Mutating an antibody against a PIN domain-containing protein

The target is a PIN domain-containing protein from Gammaproteobacteria: MQQLLVSDANIVIDLEAGNLLELFFKLPYQFITPDILFEEELKAQHTHLLKLGLVLYTLNEESMIYAFELKQKNDPTSLNDLFCLSLARQERCSLLTGDRALRKVAGVEAVQTNGTIWILE

The starting antibody Fv, with its heavy and light chains each numbered sequentially: VH: EVKLVESGGGLVQPGGSLKLSCAASGIDLDEYGMSWVRQTPEKRLEWVAYISSYNDEKYYPDTVKGRFTISRDNAKNSLYLQMSSLRSEDTAMYYCARVLLTVKSLFVMDVWGAGTTVTVSS VL: DIQMTQSPSSLSASLGGKVTITCKASQDIFNVLAWYQHKPGKGPRLLIQYAGELQPDIPSRFTGSGSGRDYSFSISNLEPEDIAIYYCLQQLRGGTFGGGTQLEIK

In silico complex, binder last:
């Protein structure tokens, strides 16, 4: 099953508001996200995502270093976004994002991206 | 108040096995990453196992990989370290610890137990 | 693997004095470094995270600083309860501790 990395809690929040969350997790993908991003942005109000099929992954040492090195080169990009990009590279999967700036950084780093509208078609 | 209490340490022969326990109170263990850290007789601290929150993803350094298994039982609010193929260099005080996982902290351990001693000696 | 070199291995100082302990990383660790205090019969106690952020309930006489590969930890106005082993920890992957520094009060 192809893995897609969820990089933005707002994707999940918008899907929940539209009652599309269960349908989203029935799509033929494994949705993953960094444990750091889940702890920072999702744990307080969205632990039910784990029961729906969201899988948490941990960045290894090389991936952590890579994200911090990217932060030095791409100062306006958030560290959470760079953790997502780095995990996508570590797991060799596509980064699911609607953020144009993150897609640009991902393009420079040769990490494949998909838009949120693409997945819902 | 958060409290962690280790138990199950003792004297064991090389090649033997031992299971350590860590009982938690004041927190729900499933909400946190947890670690085992050991202090050797030379007073070095070494991380030996980590288990992630919720999904129970497990990580080990090469020194113990394949010999140690971390697990938890959320119904008993307890963490375990199953040790096998024990060697003399595994002699240490073993601590369980709660891991904070934030952008600033990453893998910092903020709450620790008082430890349990494992001695591997022929 | 990131190596942490902590020095000195032991210190002796007078009450009311000041001591400084250093840790050097084998590569940049981006300030992702903690300092711990360890006393016999107890678990380690977190004092500082992210190189210089003091934990709640830790007195301000404990300080941390540094960047890149080079980090320092200082205790001013030494008190008898400060007798302990102190460790740095890099927090990027699984935790690599420095070798420890035994502090004694003479």
């Amino acid at each position: 099953m192809q893995q897609l990395l969820v990089s933005d809690a707002n994707i999940v929040i918008d899907l929940e508001a539209g009652n599309l969350l269960e349908l989203f997790f029935k799509l033929p993908y494994q949705f993953i996200t960094p444990d750091i991003l889940f702890e920072e942005e999702l744990k307080a109000q969205h632990t039910h995502l784990l029961k729906l099929g969201l899988v948490l992954y941990t960045l290894n040492e090389e991936s952590m270093i890579y994200a911090f090195e990217l932060k030095q080169k791409n100062d306006p990009t958030s560290l959470n976004d760079l953790f997502c990009l780095s995990l996508a590279r570590q797991e060799r999967c596509s980064l699911l994002t609607g953020d144009r700036a993150l897609r640009k950084v991902a393009g420079v780093e040769a990490v494949q991206t998909n838009g949120t509208i693409w997945i819902l078609e | 108040e958060v409290k962690l209490v280790e138990s199950g340490g003792g004297l064991v022969q090389p090649g033997g096995s031992l299971k350590l326990s860590c009982a938690a109170s004041g927190i729900d263990l499933d909400e946190y990453g947890m670690s085992w850290v050991r202090q050797t007789p030379e007073k070095r601290l070494e991380w030996v196992a980590y288990i992630s929150s919720y999904n129970d993803e497990k990580y080990y350094p090469d020194t113990v990989k394949g010999r140690f298994t971390i697990s938890r039982d959320n119904a008993k609010n307890s963490l375990y370290l199953q040790m096998s193929s024990l060697r003399s260099e595994d002699t240490a005080m073993y601590y369980c610890a709660r891991v904070l996982l934030t952008v600033k902290s990453l893998f910092v351990m903020d709450v620790w137990g008082a430890g349990t001693t494992v001695t591997v000696s022929s | 693997d990131i190596q942490m070199t902590q020095s000195p291995s032991s210190l002796s100082a007078s009450l009311g004095g000041k001591v400084t302990i250093t840790c050097k990383a084998s590569q940049d660790i981006f300030n992702v470094l903690a300092w711990y205090q360890h006393k016999p019969g107890k678990g380690p106690r977190l004092l500082i995270q992210y190189a210089g952020e003091l934990q709640p309930d830790i007195p301000s006489r404990f300080t941390g600083s540094g960047s890149g590969r080079d980090y320092s930890f200082s205790i001013s106005n030494l008190e008898p309860e400060d007798i302990a082993i102190y460790y740095c920890l890099q927090q990027l992957r699984g935790g690599t501790f420095g070798g420890g520094t035994q502090l004694e009060i003479k």

Every structure and every change in binding described here comes from prediction, not measurement.

How does heavy S53E + light L92S alter the interaction with the target?

Result: The predicted interaction is greatly diminished, so the starting design remains the baseline. There, heavy Ser53 grazes target Leu56, and light Leu92 rests against target Met64 and Phe68. The candidate cannot be placed reliably. Serine may leave that hydrophobic patch uncovered, though the new charge could also be responsible.

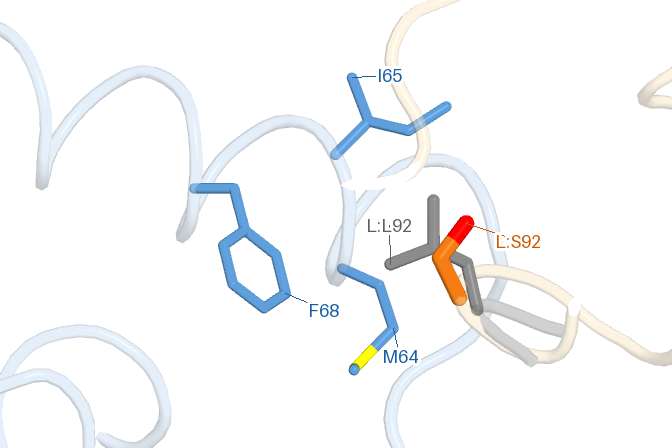
Light L92S is overlaid on the baseline pose by target Met64, Ile65 and Phe68, with the old side chain gray, the new orange and target residues blue. The close-ups each come from a single predicted structure, whose polar contacts are dashed; the text goes by what most predictions agree on, which may be fewer bonds.

Is binding lower or higher after heavy V103I + light F30A?

Result: Much lower, by prediction. Heavy Val103 lies against target Glu40 and Leu79, while light Phe30 covers target Ile65, Phe68 and Gln72. No dependable complex emerges for the candidate. Stripping an aromatic ring from that helical surface seems costlier than adding one carbon, but the two mutations are not separated.

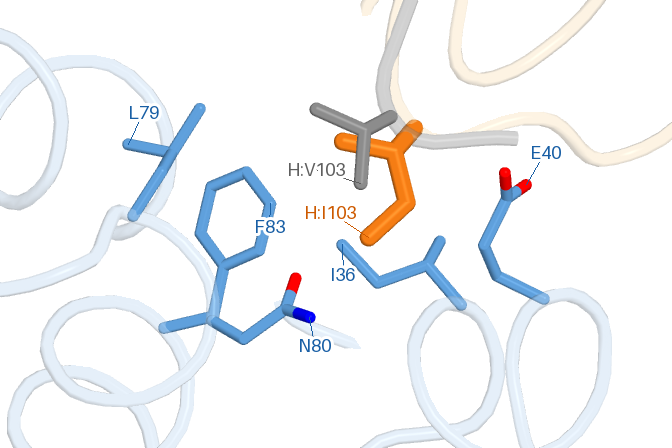
Heavy V103I is shown among target Ile36, Glu40, Leu79 and Phe83.

Does heavy K58T + heavy T102S bind less or more avidly than the baseline?

Result: About equally avidly in the model, and neither mutation is kept. Heavy position 58 makes no lasting contact as lysine or threonine. Heavy Thr102 brushes target Ile36 and Glu40, and serine brushes only Glu40, so apparently little is at stake.

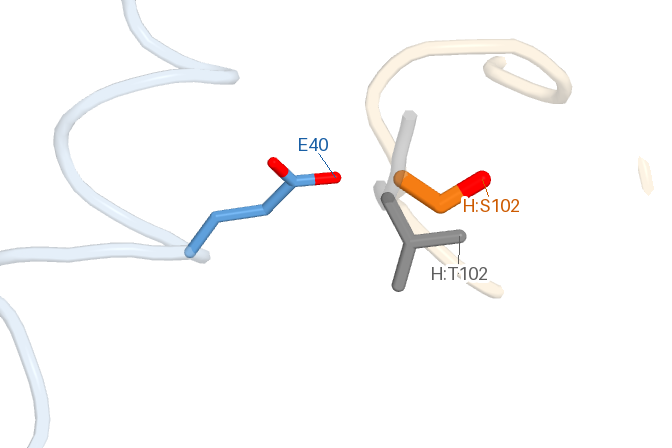
Heavy T102S appears beside target Glu40.

Is binding enhanced by heavy S53Y + heavy Y54T?

Result: No, it is predicted to fall sharply. Heavy Tyr54, in CDR-H2, leans on target Phe38 and Leu50, while heavy Ser53 only just reaches target Leu56. The candidate has no trustworthy pose. Threonine is probably too short to replace the ring, and a tyrosine one position earlier may crowd the loop.

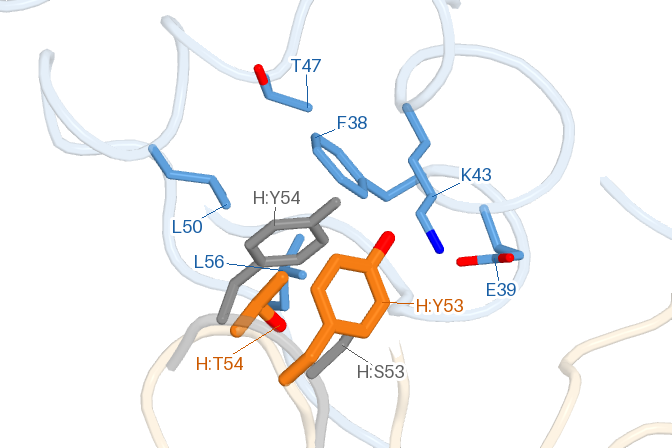
Heavy S53Y + heavy Y54T is overlaid on the baseline pose near target Phe38, Leu50 and Leu56.

What does heavy L101F + light V32P do to the interaction?

Result: It greatly weakens the computed interaction. Heavy Leu101 sits against target Asp35 and Ile36, and light Val32 against target Phe68. Where their replacements would sit is uncertain. Phenylalanine may be too bulky, or proline may distort CDR-L1 by restricting its backbone.

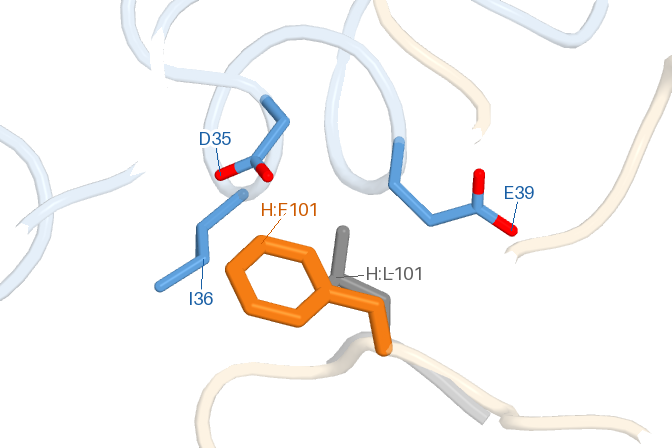
Heavy L101F is laid onto the baseline pose beside target Asp35, Ile36 and Glu39.

After heavy Y54L + light R93T, is binding lower or higher?

Result: Far lower in the prediction, with no convincing complex. The candidate gives up the heavy Tyr54 ring on target Phe38 and Leu50, along with light Arg93 against target Glu61. Leucine may not reproduce a flat aromatic surface, and threonine lacks arginine's reach and positive charge.

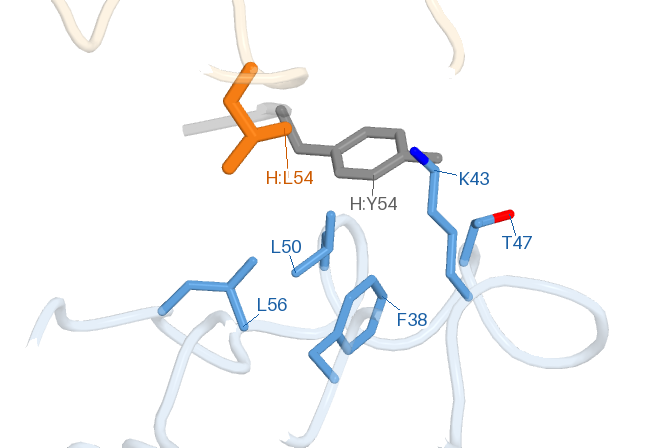
Heavy Y54L is shown with target Phe38, Thr47 and Leu50.

Would you expect heavy Y54R + heavy V103Q to bind less or more avidly?

Result: Much less avidly, as modelled. Heavy Tyr54 meets target Phe38 and Leu50, and heavy Val103 meets target Glu40 and Leu79. The candidate finds no reliable placement, plausibly because long, polar side chains suit these largely greasy sites poorly.

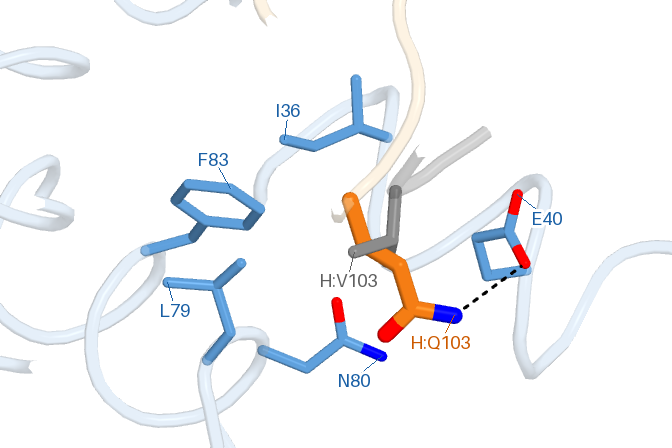
Heavy V103Q appears among target Glu40, Leu79 and Phe83.

Does heavy N55T + light L92I enhance binding?

Result: Yes, predicted binding is greatly enhanced, and this candidate becomes the baseline. Heavy Thr55 touches target Leu56 as asparagine did. Light Ile92 keeps target Met64 and Phe68 and adds Ile65, suggesting that its branching fits this helix better.

Elsewhere, heavy Ser53 and Tyr59 gain hydrogen bonds to target Glu39 and Thr58, respectively. Heavy Tyr54 reaches target Thr47, while heavy Leu106 leaves target Phe83. The benefit may lie in this wider settling, and neither mutation can claim it alone.

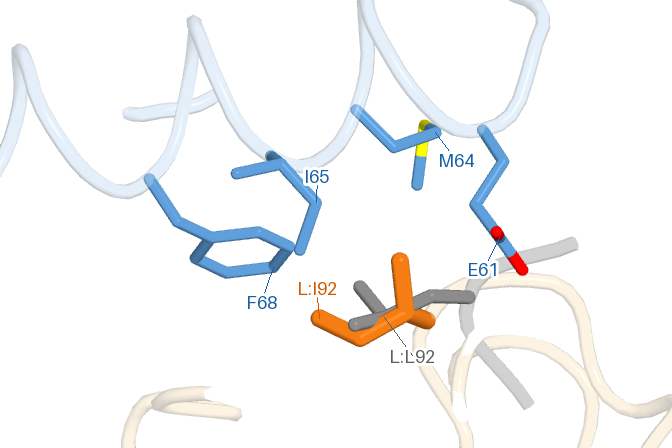
Light L92I is shown by target Met64, Ile65 and Phe68.

How is the interaction altered by heavy Y32F + heavy E57D?

Result: The modelled interaction is diminished, and the baseline stands. Heavy Tyr32 skims target Lys43, and phenylalanine skims Glu39 as well. Heavy position 57 has no stable contact either way. These local contacts explain little, but the newly gained hydrogen bonds to target Glu39 and Thr58 disappear, which may outweigh added packing on target Leu56, Met64 and Phe83.

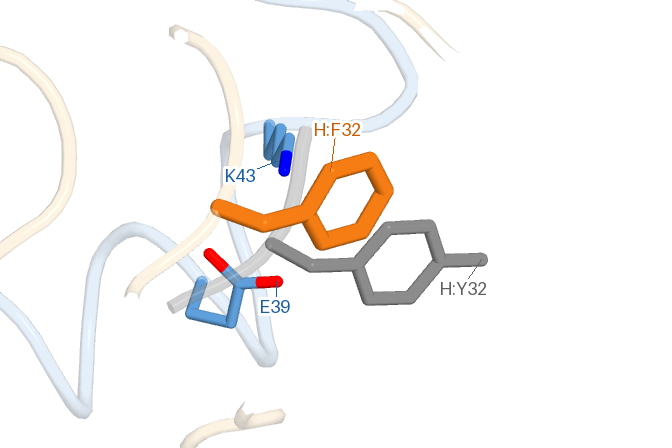
Heavy Y32F appears near target Glu39 and Lys43.

Is binding lower or higher with heavy G33Y + heavy T55L?

Result: Higher, by prediction, and both mutations join the baseline. Heavy Gly33 has no steady partner, whereas tyrosine lies against target Glu39. Heavy Leu55 keeps threonine's contact with target Leu56 and extends to Leu50. Both larger side chains seem to fill unused space, though their shares are unknown.

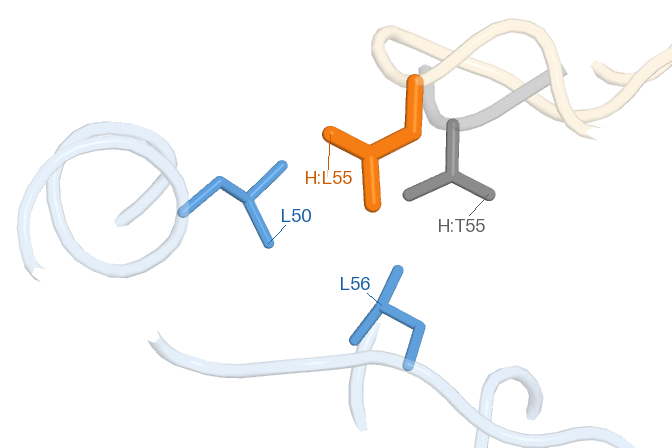
Heavy T55L is shown with target Leu50 and Leu56.

Can you tell whether heavy T102S + heavy V108R binds less or more avidly?

Result: About equally avidly, as computed, so the baseline is unchanged. Heavy Thr102 now presses on target Glu39 and Glu40, and serine retains only Glu40. Neither valine nor arginine at heavy position 108 engages the target steadily. Other shifts may cancel out: target Glu39, for example, trades its hydrogen bond with heavy Ser53 for one with the backbone of heavy Leu101.

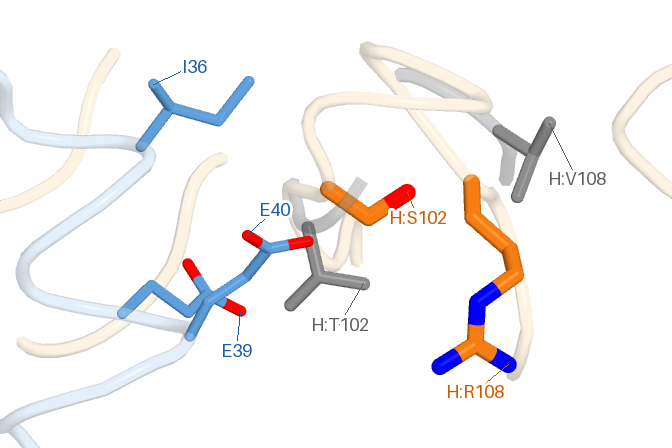
Heavy T102S + heavy V108R is drawn with target Ile36, Glu39 and Glu40.

Is binding enhanced by heavy E57K + heavy T102S?

Result: No, it is diminished in the model. Unlike glutamate, heavy Lys57 hydrogen-bonds to the backbone of target Leu56, but heavy Ser102 loses target Glu39 and only grazes Glu40. Heavy Leu106 swaps target Ile36 for Phe83, and light Ile92 loses target Phe68. Since T102S is tolerated in other pairings, suspicion falls on the lysine or the combination. A new hydrogen bond need not repay disturbed packing.

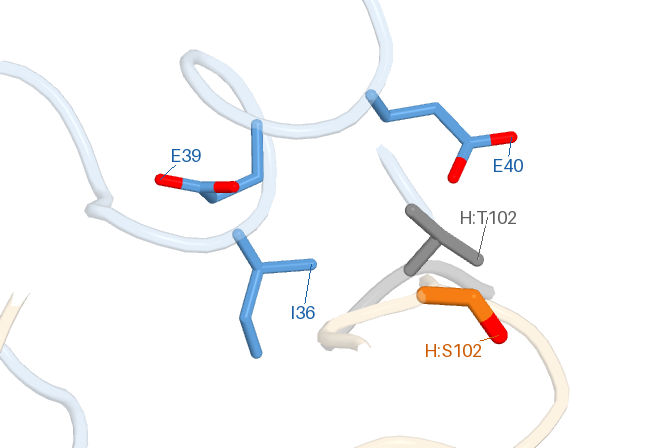
Heavy T102S is shown near target Ile36, Glu39 and Glu40.

How does light I92Y + light R93V change the interaction?

Result: The predicted interaction is severely diminished. In the baseline, light Ile92 fits against target Met64, Ile65 and Phe68, while light Arg93 now lies along target Met64 and hydrogen-bonds to the backbone of target Leu59. The candidate yields no credible pose. Tyrosine may overfill its site, and valine's side chain cannot form that bond.

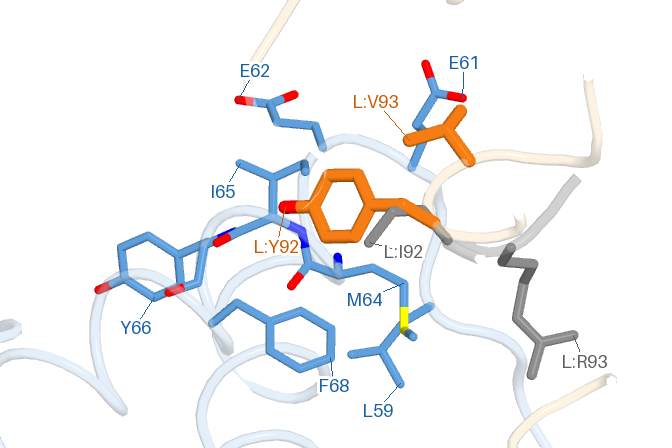
Light I92Y + light R93V is overlaid on the baseline pose by target Leu59, Met64, Ile65 and Phe68.

Does light F30L + light R93M leave binding lower or higher?

Result: Far lower, as computed, and the candidate's placement is unresolved. Light Phe30 spans target Ile65, Phe68, Glu69 and Gln72, a surface that leucine probably covers less well. Methionine has much of the length of light Arg93 but cannot donate its hydrogen bond to target Leu59. Either loss could matter.

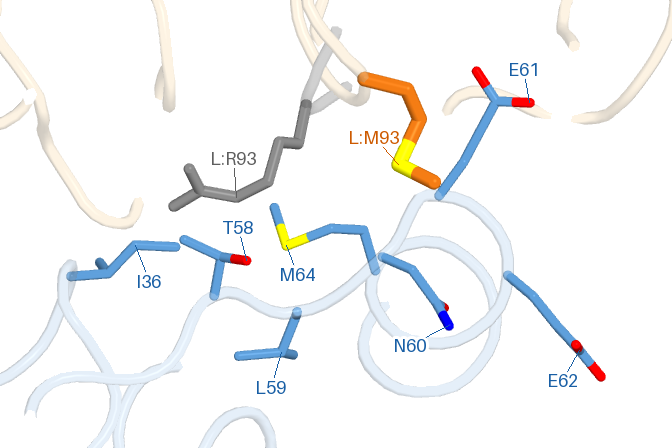
Light R93M appears among target Leu59, Glu61 and Met64.

The best design carries heavy G33Y + heavy N55L + light L92I: VH: EVKLVESGGGLVQPGGSLKLSCAASGIDLDEYYMSWVRQTPEKRLEWVAYISSYLDEKYYPDTVKGRFTISRDNAKNSLYLQMSSLRSEDTAMYYCARVLLTVKSLFVMDVWGAGTTVTVSS VL: DIQMTQSPSSLSASLGGKVTITCKASQDIFNVLAWYQHKPGKGPRLLIQYAGELQPDIPSRFTGSGSGRDYSFSISNLEPEDIAIYYCLQQIRGGTFGGGTQLEIK

It is predicted to bind far better than the starting design, with moderate confidence in the modelled interface.

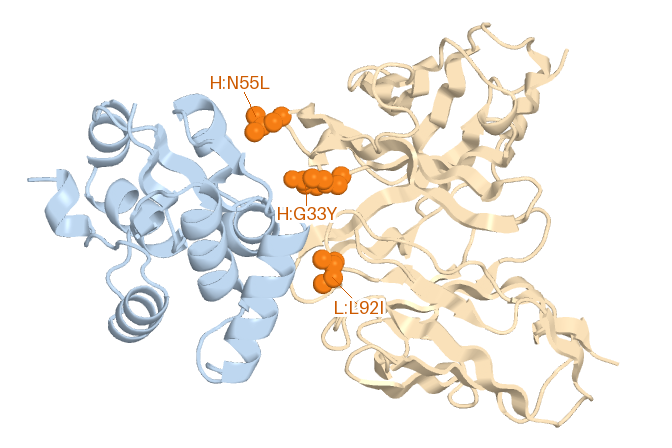
The whole final complex shows the target in pale blue, the binder in pale orange and the side chains that differ from the start as orange spheres.

What, then, does this target want? The predictions favor hydrophobic cover over the target helix bearing Met64, Ile65 and Phe68: an aromatic ring at light Phe30, and branched aliphatic side chains at light Val32, light Ile92 and heavy Leu106. Beside them, light Arg93 supplies a long hydrogen-bond donor to the target's backbone.

Around target Leu50 and Leu56, they favor aromatic heavy Tyr54 and aliphatic heavy Leu55. At target Glu39, they favor the ring of heavy Tyr33 and the small hydroxyl side chain of heavy Ser53. Modestly sized heavy Leu101 and Val103 cover target Ile36 and Leu79, respectively.

Heavy positions 58, 102 and 108 appear more tolerant, though nothing is gained there. Because the mutations come in pairs, the cautions are inferences: the predictions disfavor removing the rings at heavy 54 and light 30, replacing light Arg93, putting polar side chains on hydrophobic patches, and forcing bulk or proline into positions that already fit.